The target is a mammalian galectin, one of a family of sugar-binding proteins with a β-sandwich fold. The site consists mainly of β-strands and neighbouring loops, and the binder is a nanobody whose CDR2 pairs with one strand, backbone to backbone.

Target sequence: MRIRGVVSEKAGRFHVNLLCSEEKDADNALHFNPRLDQSVVVFNTKKGGAWGKEERGRGNPFHHGQPFEVFLIATEKGFKAVIGDAEHHHFLYRIQPEHVRVMEVGGDLQLESVKIF

Starting nanobody: EVQLVESGGGLVQPGGSLTLSCAASGFTFSKYYMAWYRQAPGKKRELVAAIGTGGFKFYMDSVKGRFTISRDNAKNSVYLQMNSLRAEDTAVYYCARLNYRDPGGISWGQGTLVTVSS

Structure prediction before any mutation:
């Protein structure tokens, strides 16, 4: 899937969640969380209401007030995050991608488009 | 010719509910992602929810848990159930056919007004 938007001028964080259902406490197969306030991109899962171990991609490719393009690609082994034409991180599956039913986007961004392949 | 016709908008009190409907024609409905956008006065049009061909769903965080998108391929229709409505949900709501891979891009309906006020 491809996500295009603009990071807010005073952005702290934004997120993309790949959820397994519409339920309130749905398992989260991928929590993709750029944290401009910490200069890091965090990846995690949530199972049964509990967060897993955080993974962090190298560097911070997101900048206040600037446009971005992100690909989140379900590969054979994991979710690959490609940001600005460069692979940022490869998050090995903890929940199989076939269980993903809902995508949620929120936080300090202006979302321009979402394309799902 | 692609046609998207919205209905179900109206005036509702805060905390109330509405169901928006969109009747589609002029294309193979089951092969396209469908979406609801909204545009408040003086604001840019924003994506609210979308639904894929296999039932995959997208929501903006601000509406998730309150709004539910669904589709009926037999009736060529897409729906937006809106619950727990707030004043900030006041907008013209547009049905859209998403087709990023085609040169034509997004096809829009005419819109239906939703007003949330006391």
């Amino acid at each position: 899937m491809r996500i295009r938007g603009v990071v807010s001028e005073k952005a702290g964080r934004f997120h993309v969640n790949l959820l397994c259902s519409e339920e309130k406490d749905a398992d989260n197969a991928l929590h993709f969380n750029p944290r401009l306030d910490q200069s890091v991109v965090v990846f995690n899962t949530k199972k049964g209401g509990a967060w897993g171990k955080e993974e962090r991609g190298r560097g911070n490719p997101f900048h206040h007030g600037q446009p971005f393009e992100v690909f989140l690609i379900a590969t054979e082994k994991g979710f690959k995050a490609v940001i600005g034409d460069a692979e940022h991180h490869h998050f090995l599956y903890r929940i199989q991608p076939e269980h993903v039913r809902v995508m949620e986007v929120g936080g300090d961004l202006q979302l321009e488009s979402v394309k799902i392949f | 010719e692609v046609q998207l016709v919205e209905s179900g908008g109206g005036l509702v009190q805060p905390g109330g509910s509405l169901t928006l409907s969109c009747a589609a024609s002029g294309f193979t409905f089951s092969k396209y992602y469908m979406a609801w956008y909204r545009q408040a006065p003086g604001k840019k049009r924003e994506l609210v929810a979308a639904i894929g061909t296999g039932g995959f769903k997208f929501y903006m965080d601000s509406v998730k848990g309150r709004f539910t998108i669904s589709r009926d391929n037999a009736k060529n229709s897409v729906y937006l159930q809106m619950n727990s409505l707030r004043a900030e949900d006041t907008a013209v709501y547009y049905c859209a056919r998403l087709n990023y891979r085609d040169p034509g891009g997004i096809s829009w309906g005419q819109g239906t007004l939703v007003t949330v006020s006391s």

All structures and binding effects here are computed predictions, however plausible, and none is measured. Numbering runs sequentially along each chain, not by an antibody scheme. Each mutant is compared with the reference, the best design so far.

## Mutant 1: Y33N

Binder Y33, in CDR1, rests against target I116. Could Y33N cost the binder some of its grip?

Result: No, the predicted grip tightens, and this mutant becomes the reference. N33 has no steady target contact, while binder F56 now reaches target M1. Removing the ring may let the binder settle better.

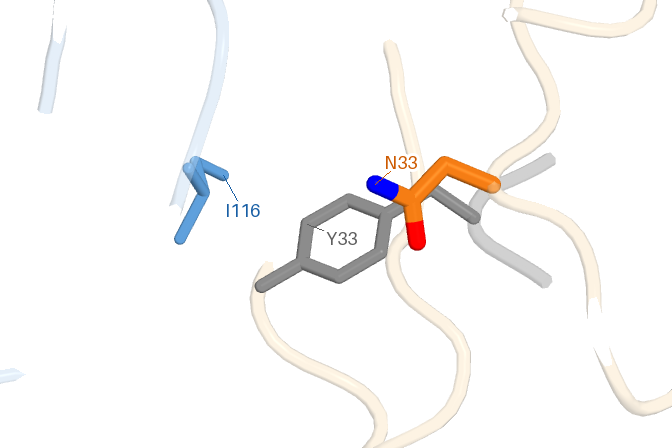
Y33N beside target I116, with the old side chain gray, the new one orange and target residues blue. Each close-up shows one of several predicted models, with close polar atoms joined by dashes; the text counts only contacts that most of the models share.

## Mutant 2: F56M

Binder F56, in CDR2, touches target M1, R101, V102, M103 and I116. Would you expect F56M to loosen the hold?

Result: No, the modelled hold is about the same, and the reference stays. M56 touches only target V100 and M103, so a flexible nonpolar chain apparently suffices.

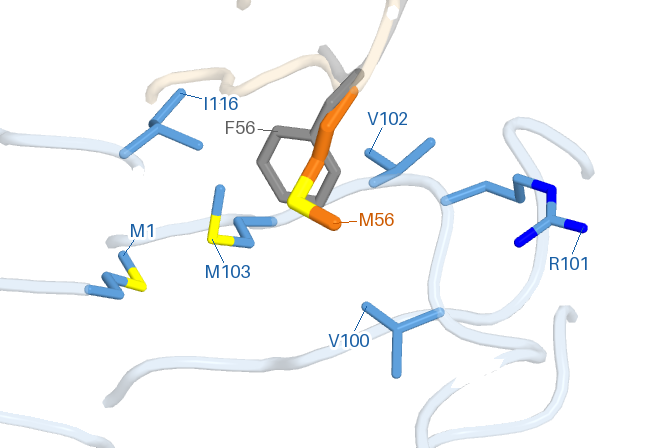
F56M among target M1, V100 to M103 and I116.

## Mutant 3: Y59K

Binder Y59, in CDR2, hydrogen-bonds to target E22 and lies against E22 and V102. Would one anticipate weaker binding with Y59K?

Result: Yes, weaker binding is predicted. K59 keeps the backbone bonds to target M103 and V105 and forms a salt bridge with E22, which seemingly cannot make up for the ring's packing.

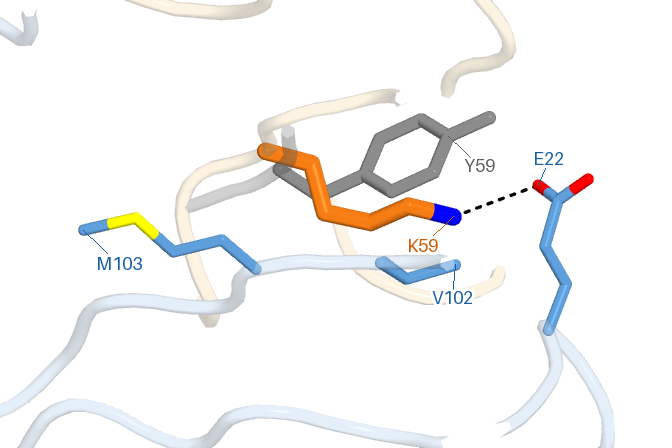
Y59K with target E22, V102 and M103.

## Mutant 4: Y100W

Binder Y100, in CDR3, meets target K115 through packing and a backbone hydrogen bond. Could Y100W weaken the grip?

Result: No, the computed grip stays much as before, and the replacement is not kept. W100 only grazes target K115, suggesting that this contact matters little.

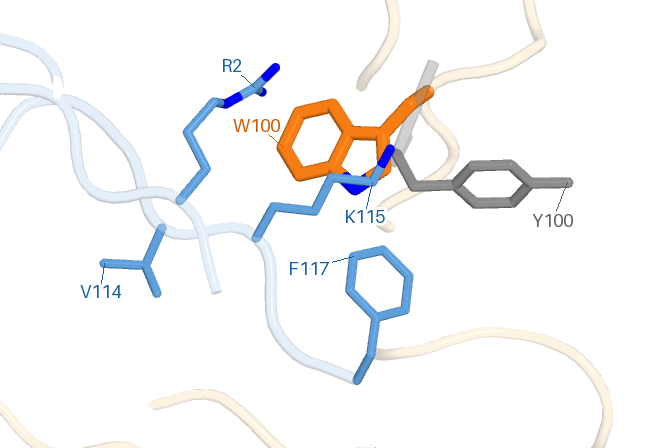
Y100W near target R2, V114, K115 and F117.

## Mutant 5: F58Y

Binder F58, in CDR2, sits among target M103, V105, L111 and V114. Would you expect F58Y to loosen the hold?

Result: Yes, the predicted hold loosens greatly. No reliable binding arrangement emerges, so the new contacts are unknown. This hydrophobic patch probably cannot accommodate the added hydroxyl.

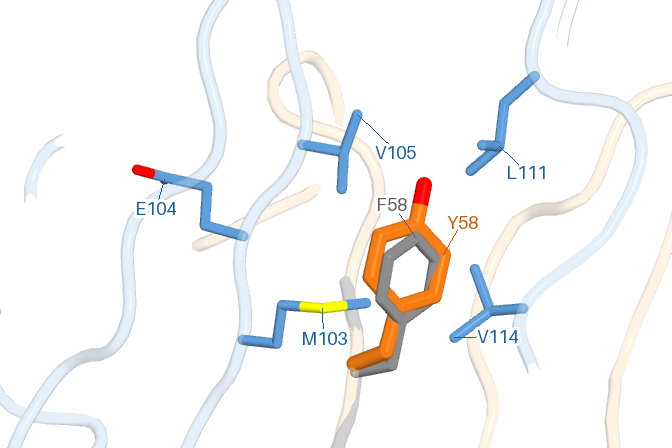
F58Y with target M103 to V105, L111 and V114.

## Mutant 6: F56Y

Binder F56 lies on a largely nonpolar surface that includes target M1, V102 and I116. Would one anticipate F56Y binding less well than the reference?

Result: Yes, computed binding is weaker. Y56 touches target V100, R101 and M103 but loses M1, V102 and I116. Methionine loses those without penalty, so the hydroxyl is the likelier cause.

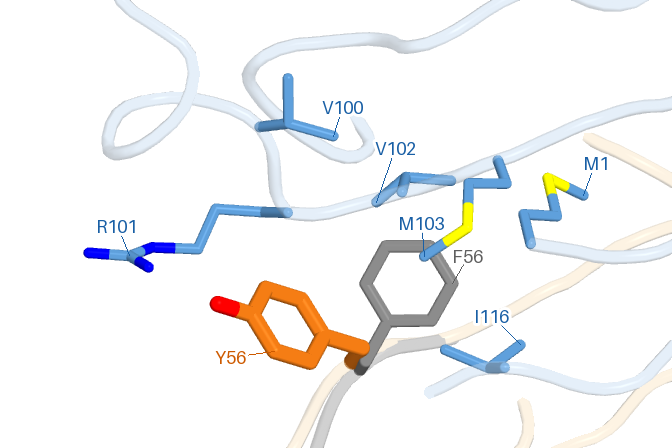
F56Y among target M1, V100 to M103 and I116.

## Mutant 7: R101D

The binder's own R101, in CDR3, just brushes target K115. Could R101D cost some grip?

Result: No, the predicted grip tightens, and the reference becomes Y33N+R101D. D101 makes no lasting target contact here, so the gain may come from removing a positive charge near target K115.

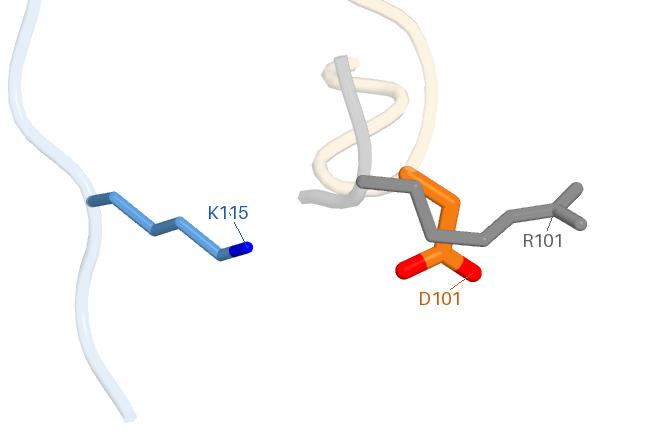
R101D beside target K115.

## Mutant 8: F58Y

In the updated reference, binder F58 still contacts target M103, V105, L111 and V114. Would you expect F58Y to loosen this hold?

Result: Yes, the modelled hold is far looser. Again the binder cannot be placed with confidence, consistent with a hydroxyl being unwelcome among these nonpolar side chains.

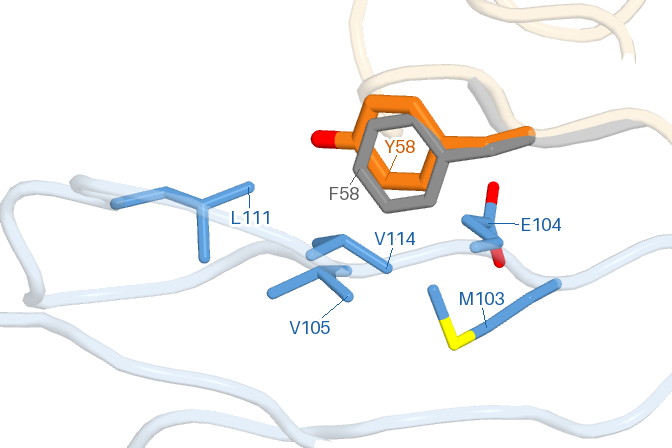
F58Y with target M103 to V105, L111 and V114.

## Mutant 9: Y59K

Binder Y59 still engages target E22 and V102. Would one anticipate weaker binding from Y59K with R101D present?

Result: Yes, weaker binding is expected. K59 keeps the backbone pairing and touches target V102, but not E22. Binder N33 and Y100 gain hydrogen bonds to the backbone of target I116, apparently too little to offset losing the ring.

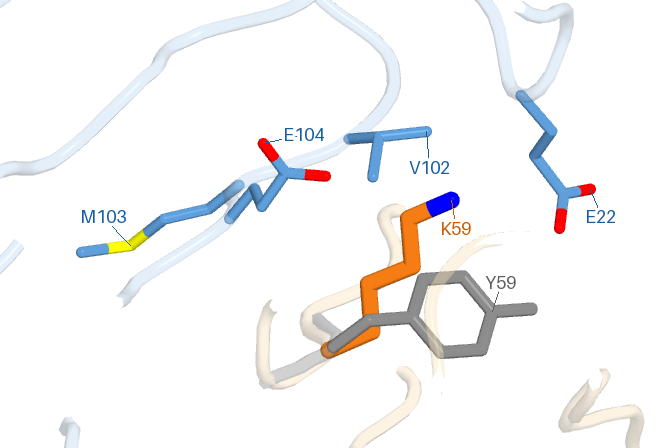
Y59K with target E22 and V102 to E104.

## Mutant 10: F56Y

Binder F56 now spans target M1, V100 to M103 and I116. Could F56Y cost this reference some grip?

Result: Yes, the predicted grip loosens. Y56 retains only target V100, R101 and M103, and binder Y59 and K64 each lose a contact with target E22. Added polarity again seems ill suited here.

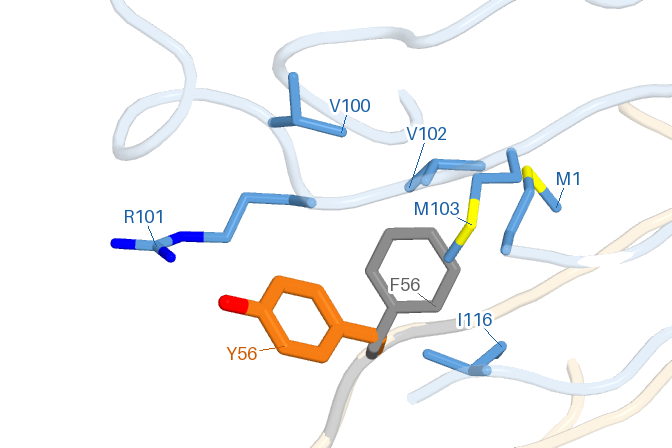
F56Y among target M1, V100 to M103 and I116.

## Mutant 11: Y100W

Binder Y100 retains its packing and backbone hydrogen bond with target K115. Would you expect Y100W, now next to binder D101, to loosen the hold?

Result: No, the computed hold is essentially unchanged, and the reference stays. W100 leans on target K115 and I116, but the larger ring appears to add little.

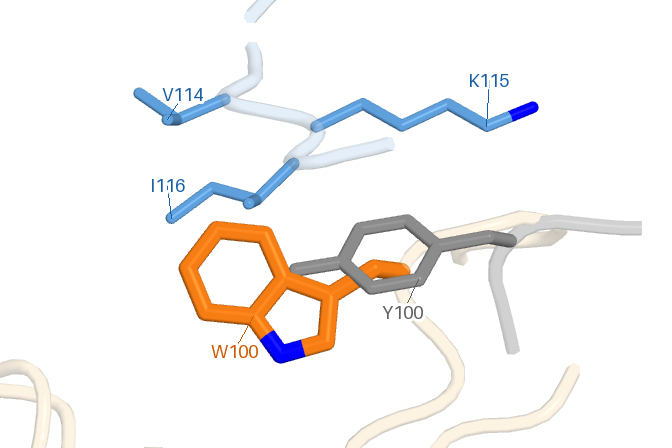
Y100W near target V114, K115 and I116.

## Mutant 12: Y59I

The ring of binder Y59 rests on target E22 and V102. Would one anticipate Y59I binding less well?

Result: Yes, modelled binding is weaker. I59 preserves the backbone pairing but touches target E104 in place of E22 and V102. Hydrophobic bulk alone seems insufficient.

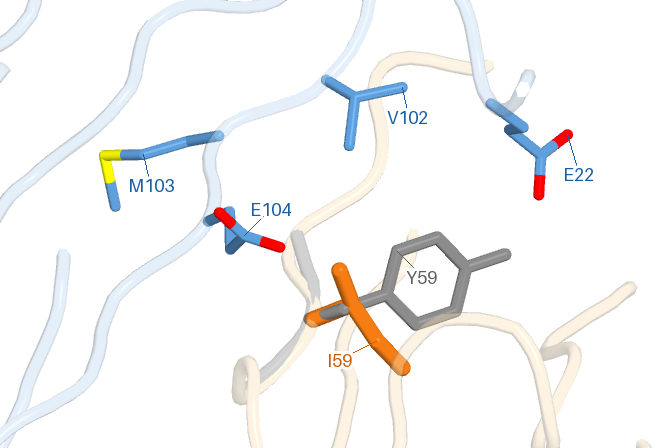
Y59I with target E22 and V102 to E104.

## Mutant 13: F58M

Binder F58 covers the patch of target M103, V105, L111 and V114. Could F58M weaken the grip?

Result: No, the predicted grip tightens, and the reference becomes Y33N+R101D+F58M. M58 touches the same residues. Binder N33 and Y37 gain hydrogen bonds to the target backbone at I116 and E112 respectively, and binder L47 reaches target S113. Flexible methionine may let the surfaces fit more closely.

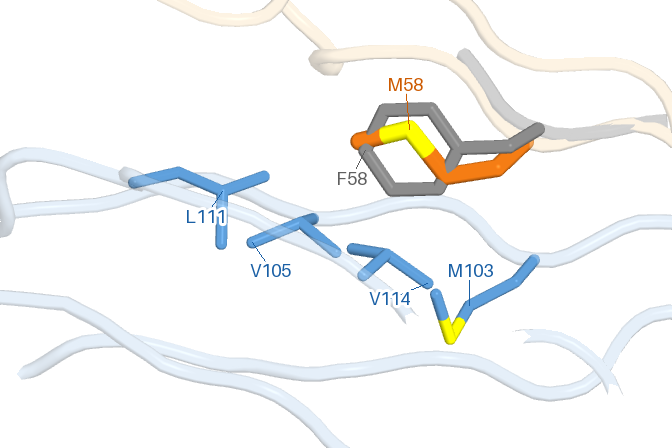
F58M with target M103, V105, L111 and V114.

## Mutant 14: D101E

In this reference, binder D101 forms a salt bridge with target K115. Would you expect D101E to loosen the hold?

Result: No, the modelled hold is similar, and D101 stays. E101 finds no stable partner on the target, suggesting that the bridge contributes little.

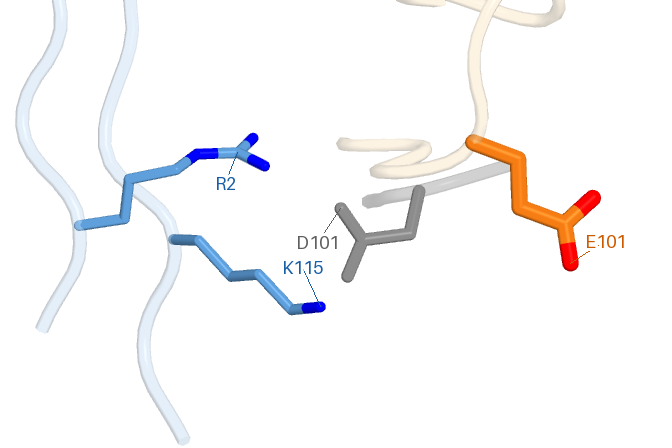
D101E near target R2 and K115.

## Mutant 15: Y59S

Binder Y59 still hydrogen-bonds to target E22 and touches V102. Would one anticipate weaker binding with Y59S?

Result: Yes, far weaker binding is predicted. S59 keeps only the backbone bonds to target M103 and V105. Serine is probably too short to replace either the ring's packing or its hydrogen bond.

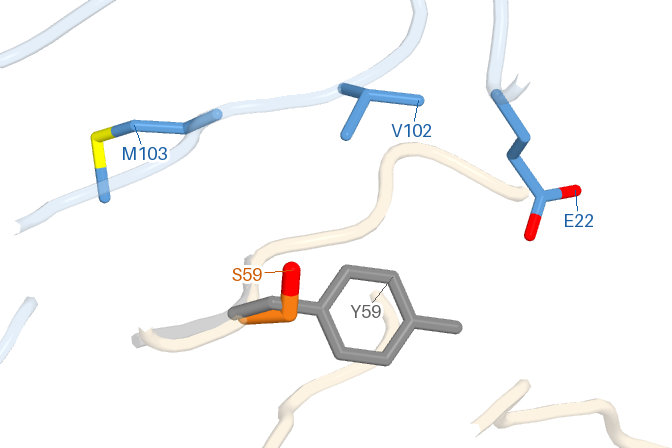
Y59S with target E22, V102 and M103.

## Mutant 16: Y59H

Binder Y59 offers target E22 both a ring surface and a hydrogen bond. Could Y59H cost some grip?

Result: No, the computed grip is about the same, and Y59 stays. H59 keeps the backbone pairing and turns to target E104 for packing and a hydrogen bond. A polar aromatic ring appears to serve with either glutamate.

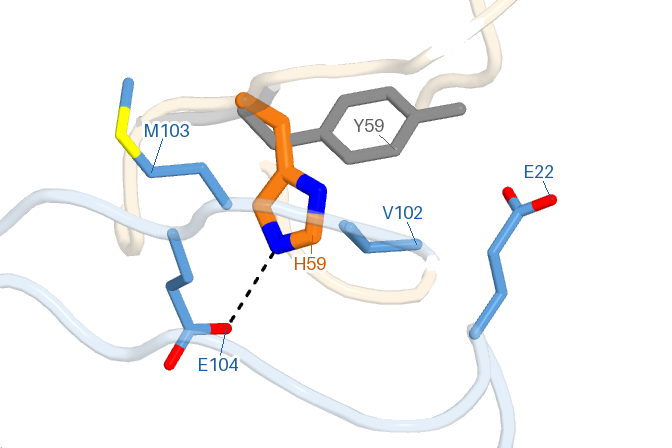
Y59H with target E22 and V102 to E104.

## Mutant 17: Y100F

Binder Y100 lies against target K115. Would you expect Y100F to loosen the hold?

Result: No, the predicted hold hardly changes, and the reference stays. F100 only skims target K115 and I116, so the hydroxyl seems dispensable.

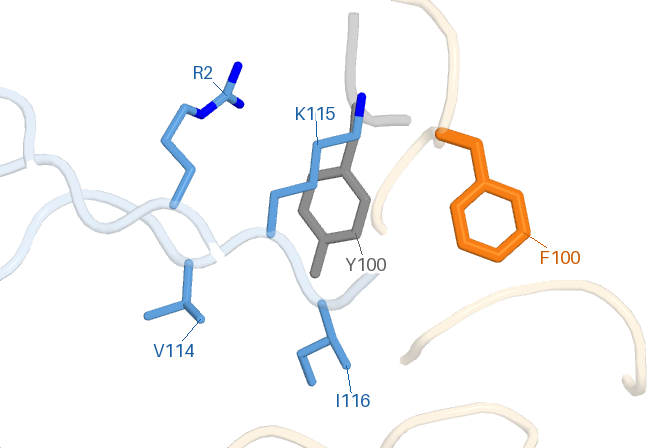
Y100F near target R2 and V114 to I116.

## Mutant 18: D101G

Binder D101 pairs its charge with target K115. Would one anticipate D101G binding less well?

Result: No, comparable binding is predicted, and the reference stays. G101 has no persistent target contact, which suggests that the earlier gain owes more to losing arginine than to adding an acid.

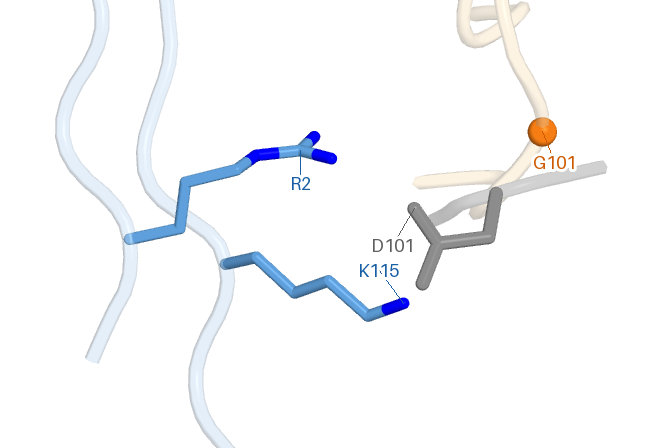
D101G near target R2 and K115.

## What this target wants

The best design is Y33N+R101D+F58M, predicted to bind far better than the start, with a confidently modelled interface.

Final sequence: EVQLVESGGGLVQPGGSLTLSCAASGFTFSKYNMAWYRQAPGKKRELVAAIGTGGFKMYMDSVKGRFTISRDNAKNSVYLQMNSLRAEDTAVYYCARLNYDDPGGISWGQGTLVTVSS

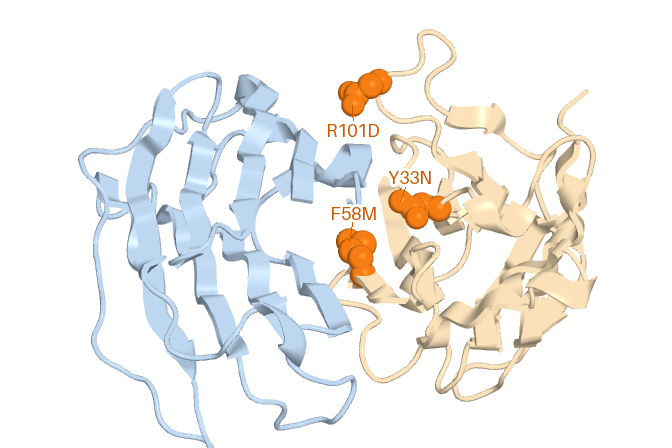
The final complex, with the target pale blue, the binder pale orange and the replaced side chains as orange spheres.

The predictions favor an interface carried by binder positions 56 to 61, where K57, Y59 and D61 pair their backbones with target R101, M103 and V105. Along this stretch, position 56 does best with a nonpolar side chain, phenylalanine or methionine. Position 58 prefers methionine to phenylalanine against the target's hydrophobic patch, and 59 wants a ring that can hydrogen-bond, tyrosine or histidine.

Elsewhere on the binder, the predictions favor asparagine over tyrosine at 33, accept any of the tested aromatics at 100, and treat aspartate, glutamate and glycine alike at 101. They argue against arginine at 101, tyrosine at 56, and lysine or isoleucine at 59, and most strongly against tyrosine at 58 and serine at 59.